Student: Let me set out the two chains first. The target, a BrnT family toxin from Devosia (possibly one domain of it), reads: MDFEWDPEKAERNLAKHGVGFEVVLGLDWDVCPIFDDVRFDYGEARYIAYARSTSGQRYVVAFTLRTGTYRIISVRPFGRKENRIYGE
The starting binder, a nanobody, reads: EVQLVESGGGLVQAGGSLRLSCAASGSISGILVMGWYRQAPGKQRVVVASILDTGSTYYSNSVKGRFTISRDNAKNTVYLQMNSLKPEDTAVYYCWLWTRRADEYWGQGTQVTVSS

Predicted structure:
């Protein structure tokens, strides 16, 4: 599985959410819930994953699909709502 | 080995309808997204519609309200119902799918021509 991202977006995401994009490499992409991101008209299909690392950390990942790669847009920890719905 | 086979393209008068089908053959698991792209002459290939394994859908603004995507997960088949067709819908339509492991497959394309 291949991932890509804009390094400047990754820096902003780290400053904003305390999470580096590189965490996506260890997530349960095979099985995690994934939905369309319909919050805005992006001009492309975008998706949100509710994913878990092998250490049990949980992240909300916004991404899109590029030629053979997941392109990462943002990563943040689960909040209270996501933990209630997807935590167990 | 996975192959995508499209059908249902053709020539239709403006205002008419067509239904595209695309079946994924071979042994494949973990299909996350199926969908349709189109490419008009001299233009880039662009998304038309896509559908997640859960049934959640995306439509480009140019086709919202006129096109409906659906999916039969048991048959690994995606459909595109195209109503109220316009000459600007003329393009080669490509079936597309994406697995959770980021495997990407494309069909060979089917021509849709809408005459005025």
């Amino acid at each position: 599985m291949d991932f890509e991202w804009d390094p400047e977006k990754a820096e902003r995401n780290l400053a904003k959410h305390g999470v580096g994009f590189e965490v996506v490499l260890g997530l349960d992409w095979d099985v995690c819930p994934i939905f369309d991101d319909v919050r805005f008209d992006y001009g492309e299909a975008r998706y949100i994953a509710y994913a878990r690392s092998t250490s049990g950390q949980r992240y909300v990942v916004a991404f899109t699909l590029r030629t053979g790669t997941y392109r990462i847009i943002s990563v943040r920890p689960f909040g209270r709502k996501e933990n209630r719905i997807y935590g167990e | 080995e996975v192959q995508l086979v499209e059908s249902g393209g053709g020539l239709v008068q403006a205002g008419g309808s067509l239904r595209l089908s695309c079946a994924a053959s071979g042994s494949i698991s973990g299909i996350l997204v199926m969908g349709w792209y189109r490419q008009a002459p001299g233009k880039q290939r662009v998304v038309v519609a896509s559908i997640l394994d859960t049934g959640s859908t995306y439509y480009s603004n140019s086709v919202k309200g006129r096109f409906t995507i659906s999916r039969d997960n048991a048959k690994n088949t995606v459909y595109l119902q195209m109503n109220s067709l316009k000459p600007e819908d003329t393009a080669v339509y490509y079936c597309w799918l994406w697995t959770r492991r980021a495997d990407e497959y494309w069909g060979q394309g089917t021509q849709v021509t809408v005459s005025s």
Where on the target does it sit?

Tutor: On a patch built from strands and the loops beside them. BrnT proteins are the toxin halves of bacterial toxin-antitoxin pairs. The patch has a greasy part, with target residues I34, F35, Y47, L65 and Y70, and acidic residues at its edges, including D30, D36 and E44. Residues in both chains are numbered sequentially from the first one shown.

Student: And what does the starting binder do there?

Tutor: All three CDRs take part. In CDR1, L32 rests against target I34 and V33 against target Y47. In CDR2, L52 covers target F35, D36 and Y47, S56 hydrogen-bonds to target D36, and Y58 reaches the backbone of target E44. In CDR3, W96 and W98 lie over target L65, with W98 spreading on to R66, G68, T69 and Y70. Binder R100 hydrogen-bonds to the backbone of target W29 and C32, and E104 to that of G68. Keep in mind that the structures are modelled, and every effect on binding we discuss comes from a computed interface score, not an experiment.

Student: Then take the starting design as the baseline. What is the impact of L52M, in CDR2, on binding strength?

Tutor: Predicted binding strength decreases sharply, so L52 stays. Leucine touches target F35, D36 and Y47, but with methionine the model no longer places the binder confidently. Both side chains are greasy and similar in size, so the contacts don't explain the drop.

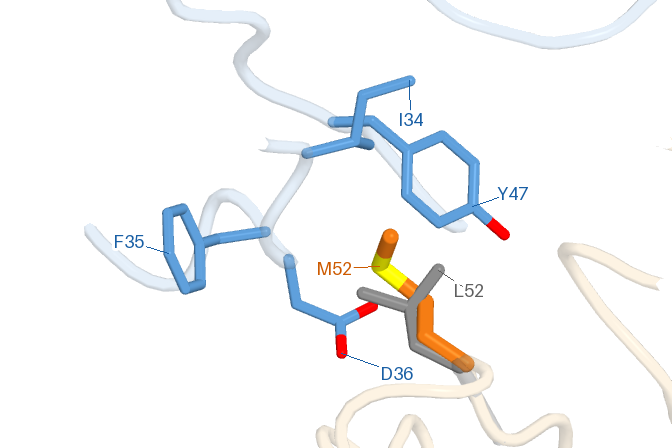
L52M laid onto the earlier design's pose, with the old side chain gray, the new one orange, and target residues I34, F35, D36 and Y47 blue. Here and below, any dashes link polar atoms that lie close in one sampled model; the text counts only contacts that most of the models share.

Student: Next is W98F, in the middle of CDR3. If it were made, would binding suffer?

Tutor: No, binding is predicted to improve, and F98 joins the baseline. Tryptophan covers target L65, R66, G68, T69 and Y70. Phenylalanine keeps all of those except R66. A smaller aromatic ring probably fits this greasy spot more easily while still covering its core.

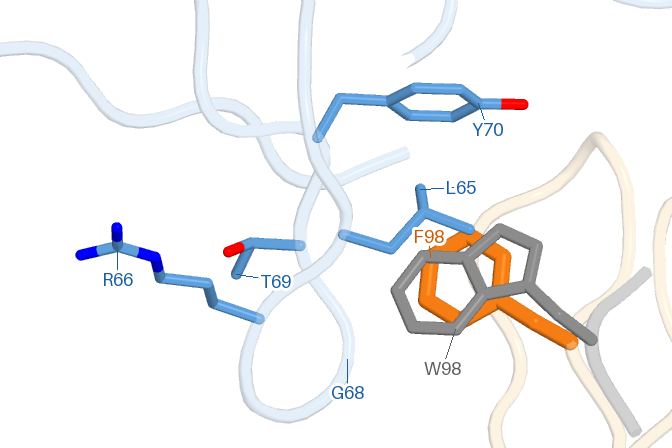
W98F beside target residues L65, R66, G68, T69 and Y70.

Student: Now a variant with four swaps: I31F in CDR1, L52M and D53S in CDR2, and E104D in CDR3. Is it worse at binding than the baseline?

Tutor: No, it's predicted to be better, and all four swaps are carried forward. M52 now reaches target I34 as well as F35, D36 and Y47. D104 keeps the side-chain hydrogen bond to the backbone of target G68 and still touches T67, though it gives up its contact with G68 itself. Elsewhere, binder V33 gains target Y47 and L65, and S56 sits closer against target D36. Positions 31 and 53 have no steady target contact before or after.

Student: L52M fails alone, yet here it's part of a gain. Does it deserve the credit?

Tutor: We can't say. The four swaps arrive together, and the baseline already has F98 in place of W98. What we do learn is that methionine at 52 is tolerated in this setting.

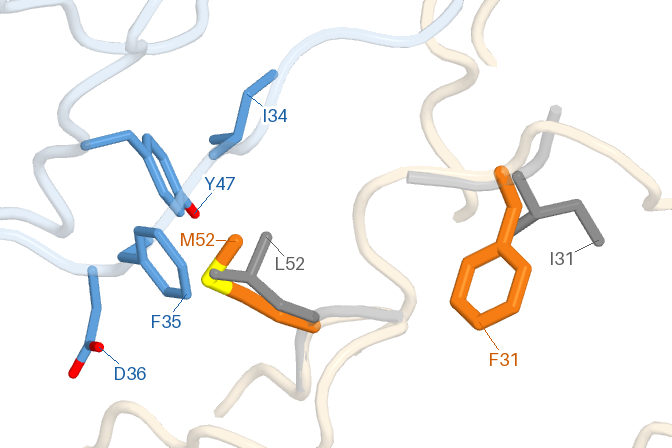
L52M and I31F, with target residues I34, F35, D36 and Y47.

Student: D103K reverses a charge near the end of CDR3. What is its impact on binding strength?

Tutor: Binding strength is predicted to increase, so K103 enters the baseline. Neither aspartate nor lysine at 103 makes a steady contact with the target, so any benefit is indirect. Nearby, binder R101 picks up a contact with target D30, while A102 loses one with target M1. Those shifts accompany the gain, but they don't fully explain it.

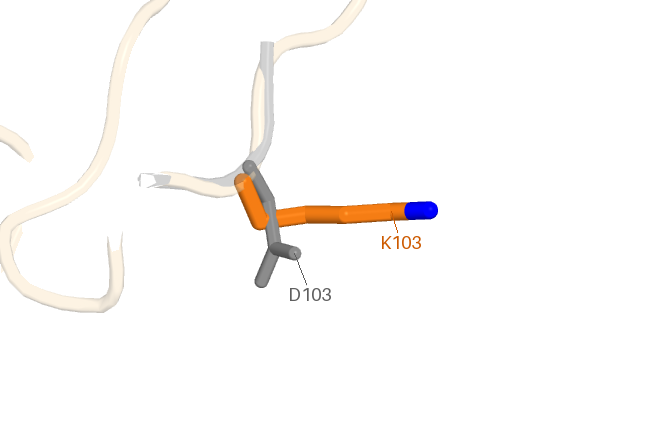
D103K in CDR3, where no target residue lies close enough to be drawn.

Student: Back to position 98, with F98H. Would binding suffer if that swap were made?

Tutor: Yes, it's predicted to suffer badly, so F98 stays. Histidine still touches target L65 and Y70 and gains a hydrogen bond to the backbone of target R66, but it loses G68 and T69. Binder V33 also lets go of target Y47, even though L32 gains F63 and the backbone of T99 gains a hydrogen bond to Y70. Histidine is more polar than phenylalanine, which probably suits this greasy patch less well.

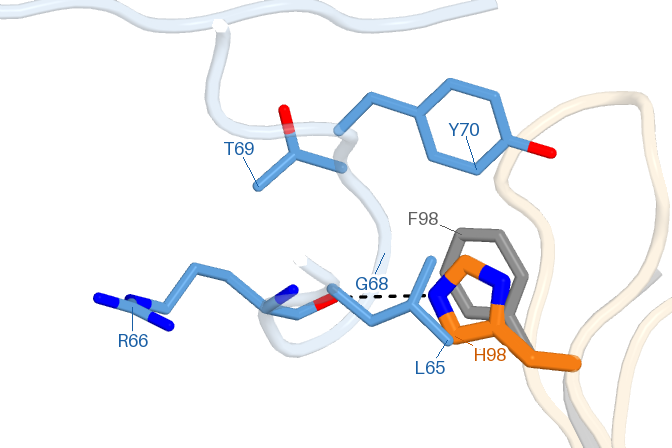
F98H beside target residues L65, R66, G68, T69 and Y70.

Student: And M52F, in CDR2? Is that variant worse than the baseline?

Tutor: Yes, much worse by prediction, and M52 is kept. Methionine lies along target I34, F35, D36 and Y47. With phenylalanine, the model can't settle on a reliable placement. The likely problem is bulk, since a rigid ring has less freedom to adapt than methionine's slim, flexible chain.

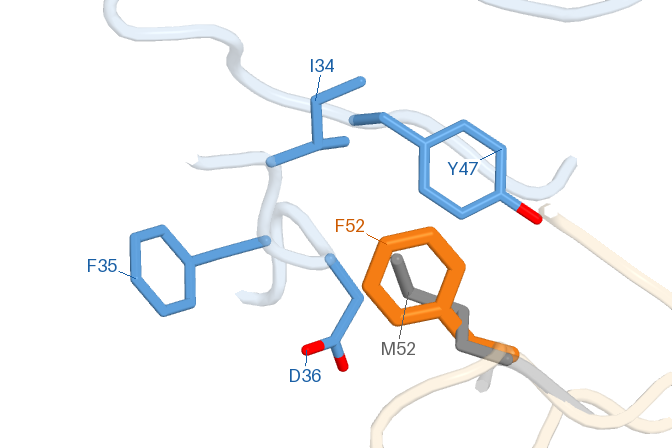
M52F beside target residues I34, F35, D36 and Y47.

Student: At the far end of CDR3, identify the impact of D104Q on binding strength.

Tutor: A large predicted decrease, so D104 remains. Aspartate touches target T67, and its side chain hydrogen-bonds to the backbone of G68. Glutamine leaves no pose we can trust. It's polar and can still hydrogen-bond, so the missing negative charge is a plausible reason.

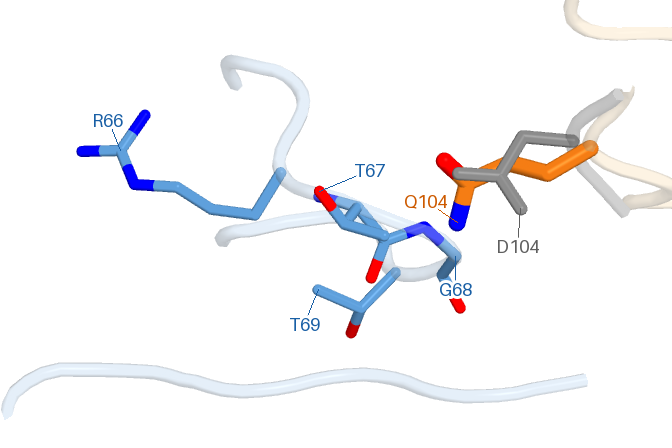
D104Q laid onto the earlier design's pose, near target residues R66, T67, G68 and T69.

Student: What about D104L at the same position? Would binding suffer?

Tutor: It would, and heavily, according to the prediction; the baseline doesn't change. The contacts at stake are the same, with target T67 and the backbone of G68, and again the modelled interface can't be relied on. Leucine has neither the charge nor any side-chain hydrogen bond to offer, which fits the result for glutamine.

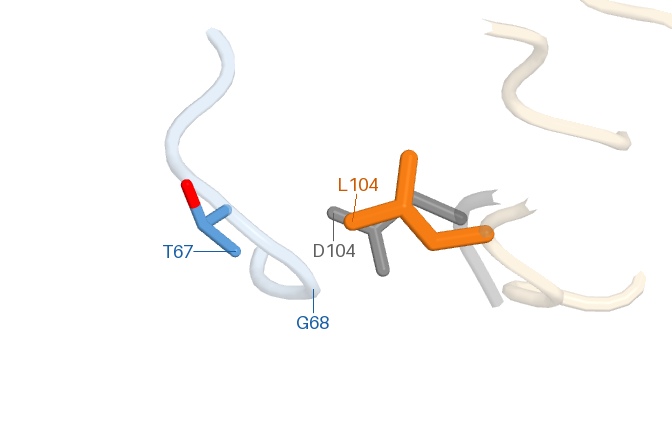
D104L laid onto the earlier design's pose, near target residues T67 and G68.

Student: R100 sits mid-CDR3. Is the R100L variant worse at binding than the baseline?

Tutor: Yes, far worse in the prediction, so R100 stays. The arginine side chain hydrogen-bonds to the backbone of target W29 and C32 and lies against D30 and I34, while the residue's own backbone bonds to Y70. Leucine yields no dependable pose. It can't replace the side chain's hydrogen bonds or its positive charge, and that is probably costly.

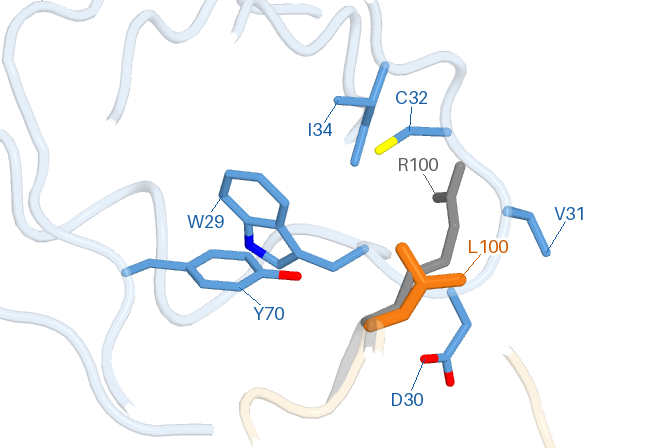
R100L beside target residues W29, D30, V31, C32, I34 and Y70.

Student: Then R100K, which keeps the positive charge. What does it do to binding strength?

Tutor: It's predicted to lower it by a large margin, so arginine is retained. This time the pose is readable. Lysine keeps the hydrogen bond to the backbone of target C32, the contact with I34 and the backbone bond to Y70. It loses the bond to W29 and the contact with D30, while binder A102 gains target M1. Charge alone doesn't seem to be enough here; arginine can form more hydrogen bonds than lysine.

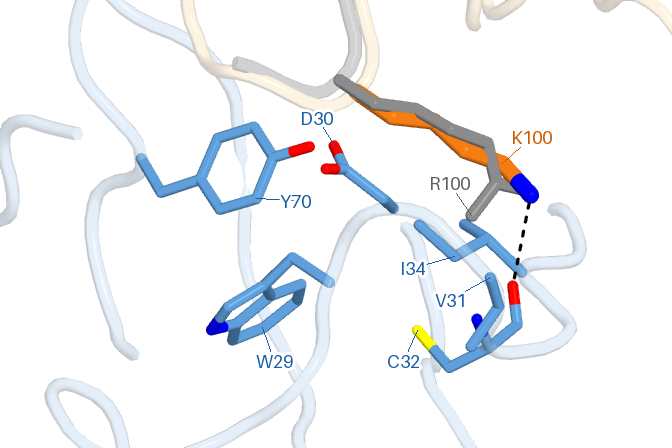
R100K beside target residues W29, D30, V31, C32, I34 and Y70.

Student: In CDR2, if S56D were made, would binding to the target suffer?

Tutor: Yes, severely, by prediction, and S56 is kept. Serine hydrogen-bonds to target D36 and rests against it. Aspartate gives no confident placement. It would put one negative charge beside another, so repulsion is the likely reason.

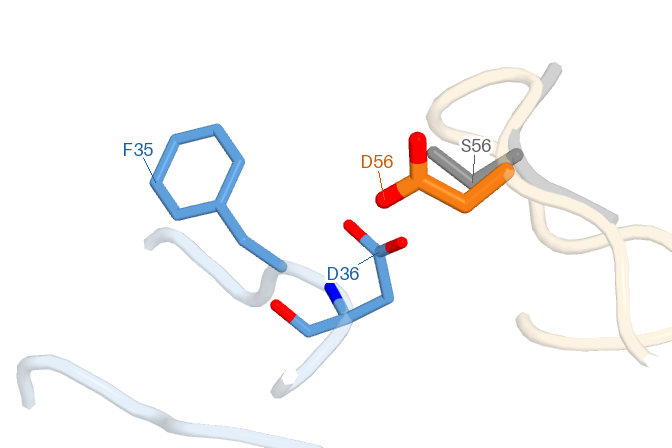
S56D laid onto the earlier design's pose, near target residues F35 and D36.

Student: S50Y puts a large ring at the start of CDR2. Is it worse than the baseline?

Tutor: Yes, it's predicted to be much worse, so S50 stays. Serine only grazes target A45 and Y47, so few direct contacts are at stake. With tyrosine, though, the model loses its grip on how the binder docks. The side chain is probably too big for the space.

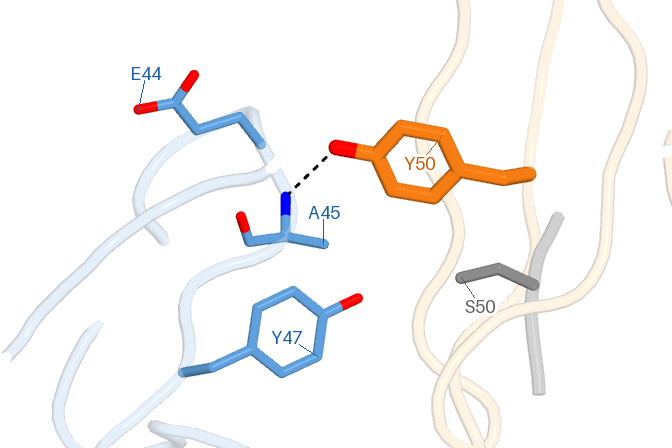
S50Y beside target residues E44, A45 and Y47.

Student: Y58V swaps a large polar ring for a small greasy side chain. What is the impact on binding strength?

Tutor: Predicted binding strength falls steeply, and Y58 remains. Tyrosine hydrogen-bonds to the backbone of target E44 and covers both E44 and A45. Valine holds on to A45 only, and binder S56 also loses its close contact with target D36. Valine's side chain can't hydrogen-bond and is smaller, which fits the loss.

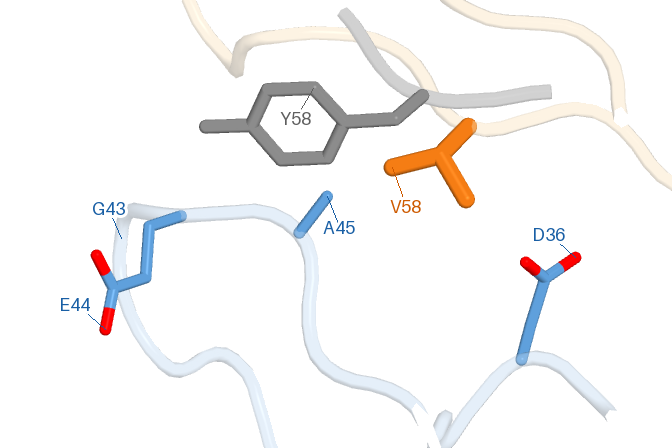
Y58V beside target residues D36, G43, E44 and A45.

Student: L32I, in CDR1, looks very conservative. Would binding suffer?

Tutor: Yes, it's expected to weaken, though less drastically than with Y58V, and L32 is kept. Leucine touches target I34 and L65. Isoleucine keeps I34 but trades L65 for Y70, and neighbouring V33 loses both target Y47 and L65. The two side chains match in size and greasiness, so their different shapes are the likeliest cause.

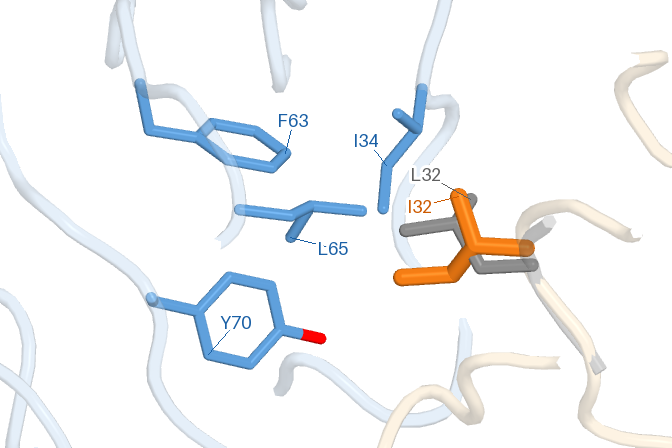
L32I beside target residues I34, F63, L65 and Y70.

Student: F98W restores the starting residue at 98, but in the current background. Is that variant worse than the baseline?

Tutor: Yes, by a wide margin in the prediction, so F98 holds its place. Phenylalanine covers target L65, G68, T69 and Y70, whereas the tryptophan version has no trustworthy pose. This agrees with the earlier gain from W98F, and the larger ring probably fits poorly.

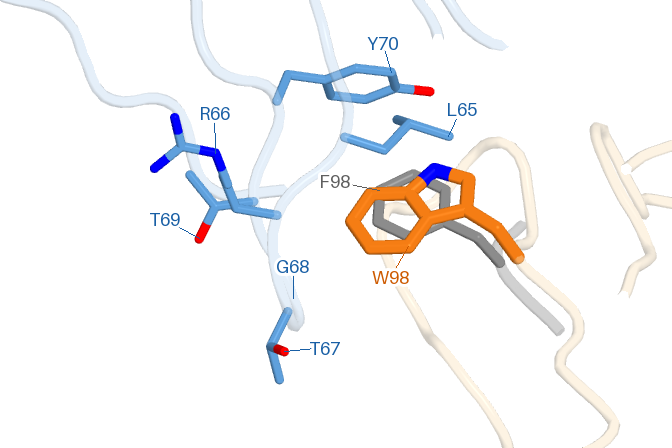
F98W beside target residues L65, R66, T67, G68, T69 and Y70.

Student: Here are four swaps at once: V33G in CDR1, Y58Q in CDR2, and F98I and A102L in CDR3. What happens to binding strength?

Tutor: A large decrease is predicted, and none of the four is adopted. In the baseline, V33 touches target Y47 and L65, Y58 holds E44 and A45, F98 covers L65 through Y70, and A102 meets Y70. None of these can be read with confidence in the variant. Glycine removes V33's side chain altogether, which may contribute, but the blame can't be divided among the four.

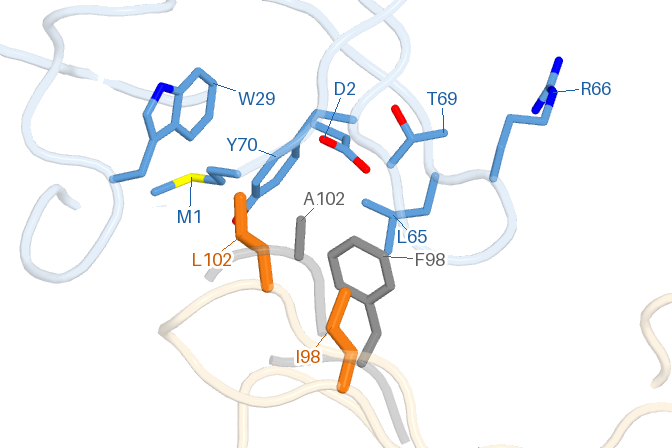
A102L and F98I laid onto the earlier design's pose, near target residues M1, D2, W29, L65, R66, T69 and Y70.

Student: Just before that alanine is R101. If R101M were made, would binding suffer?

Tutor: Yes, the prediction is a heavy loss, so R101 stays. Arginine lies against target D30 and forms a salt bridge with it. Methionine is uncharged and can't do that, and the model finds no secure pose. Losing the charge pairing is the probable reason.

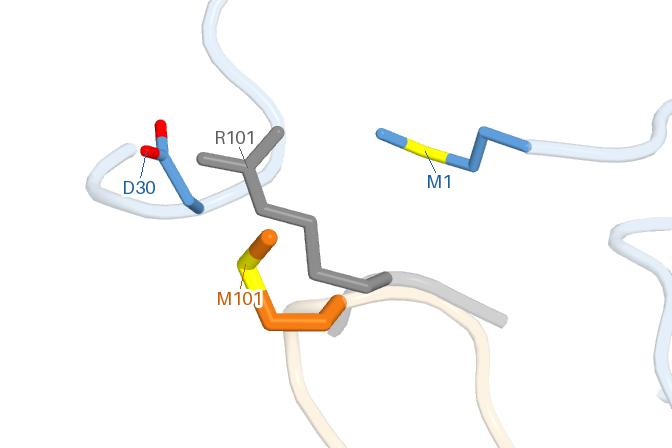
R101M laid onto the earlier design's pose, near target residues M1 and D30.

Student: Another set of four: V33P in CDR1, Y58H in CDR2, and R100S and R101K in CDR3. Is this variant worse than the baseline?

Tutor: Yes, far worse as modelled, and the baseline keeps all four original residues. Contacts with target Y47, L65, E44, A45, W29, C32 and D30 are all in play, and none can be trusted afterwards. Serine is much shorter than arginine and uncharged, so R100S may well hurt, but the variant can't isolate it. Nor does it tell us whether lysine alone would do at 101.

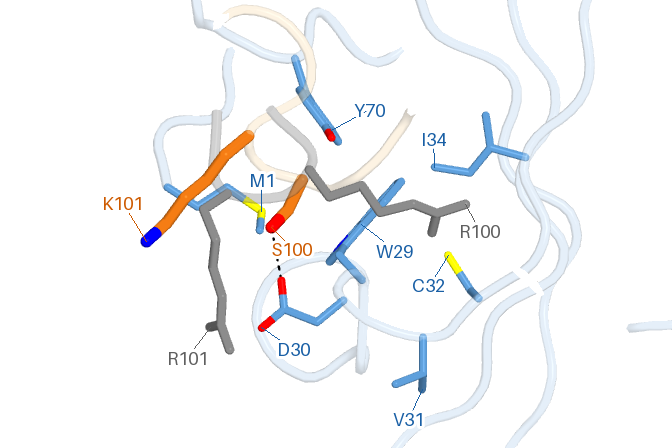
R100S and R101K beside target residues M1, W29, D30, V31, C32, I34 and Y70.

Student: And S50V, a smaller change at 50 than tyrosine? Identify its impact.

Tutor: Binding strength is again predicted to drop sharply, so S50 stays. Serine's light touch on target A45 and Y47 gives way to an interface the model can't define. Valine is greasier and bulkier than serine; since tyrosine fails too, added bulk is a reasonable suspect.

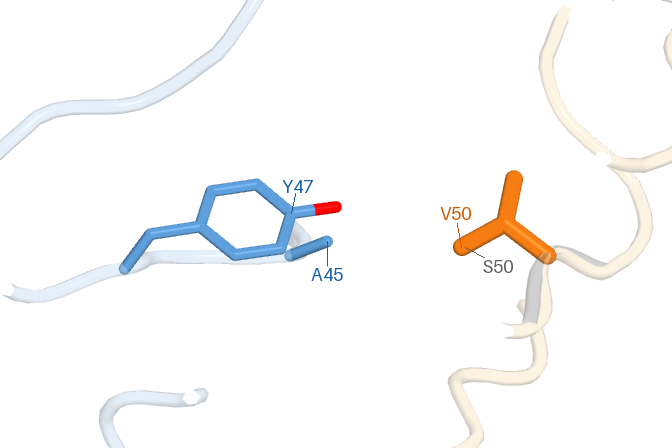
S50V laid onto the earlier design's pose, near target residues A45 and Y47.

Student: So which design is the overall best?

Tutor: The baseline as it has stood since D103K. It differs from the start by I31F, L52M, D53S, W98F, D103K and E104D, and it's predicted to bind far better than the starting design. Its sequence reads: EVQLVESGGGLVQAGGSLRLSCAASGSISGFLVMGWYRQAPGKQRVVVASIMSTGSTYYSNSVKGRFTISRDNAKNTVYLQMNSLKPEDTAVYYCWLFTRRAKDYWGQGTQVTVSS

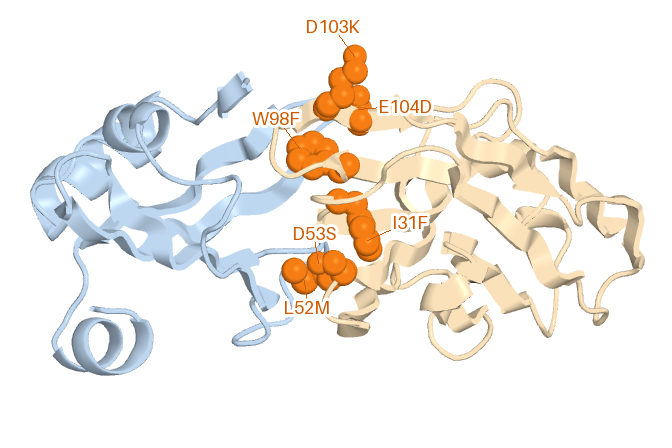
The whole final complex, with the target pale blue, the binder pale orange, and the side chains that differ from the start shown as orange spheres.

Student: What does this target want from a binder, then?

Tutor: In CDR3, the predictions favor phenylalanine at 98 over target L65, G68, T69 and Y70; both tryptophan and histidine do worse. They favor arginine at 100, where even lysine falls short, and a positive charge at 101 facing target D30, though only methionine is tested there alone. At 104 they favor an acid near target T67 and G68. Aspartate is in the best design, but its edge over glutamate is never isolated.

Student: And the other two loops?

Tutor: In CDR2, they favor tyrosine at 58 for target E44 and A45, and small serines at 50 and 56. Avoid bulk at 50, and avoid a negative charge at 56, next to target D36. Position 52 wants a slim, greasy side chain for target I34, F35 and Y47; methionine works in the final background, phenylalanine doesn't. In CDR1, leucine at 32 is favored over isoleucine. V33 sits on target Y47 and L65, but it's only changed alongside other residues, so its own importance stays open.

Student: What about positions that don't touch the target?

Tutor: Don't dismiss them. D103K is predicted to help with no steady contact of its own. I31F and D53S also come along with a gain, but their separate effects are unknown. All of this is a set of predictions to test, since whether any of these designs really binds is still unknown.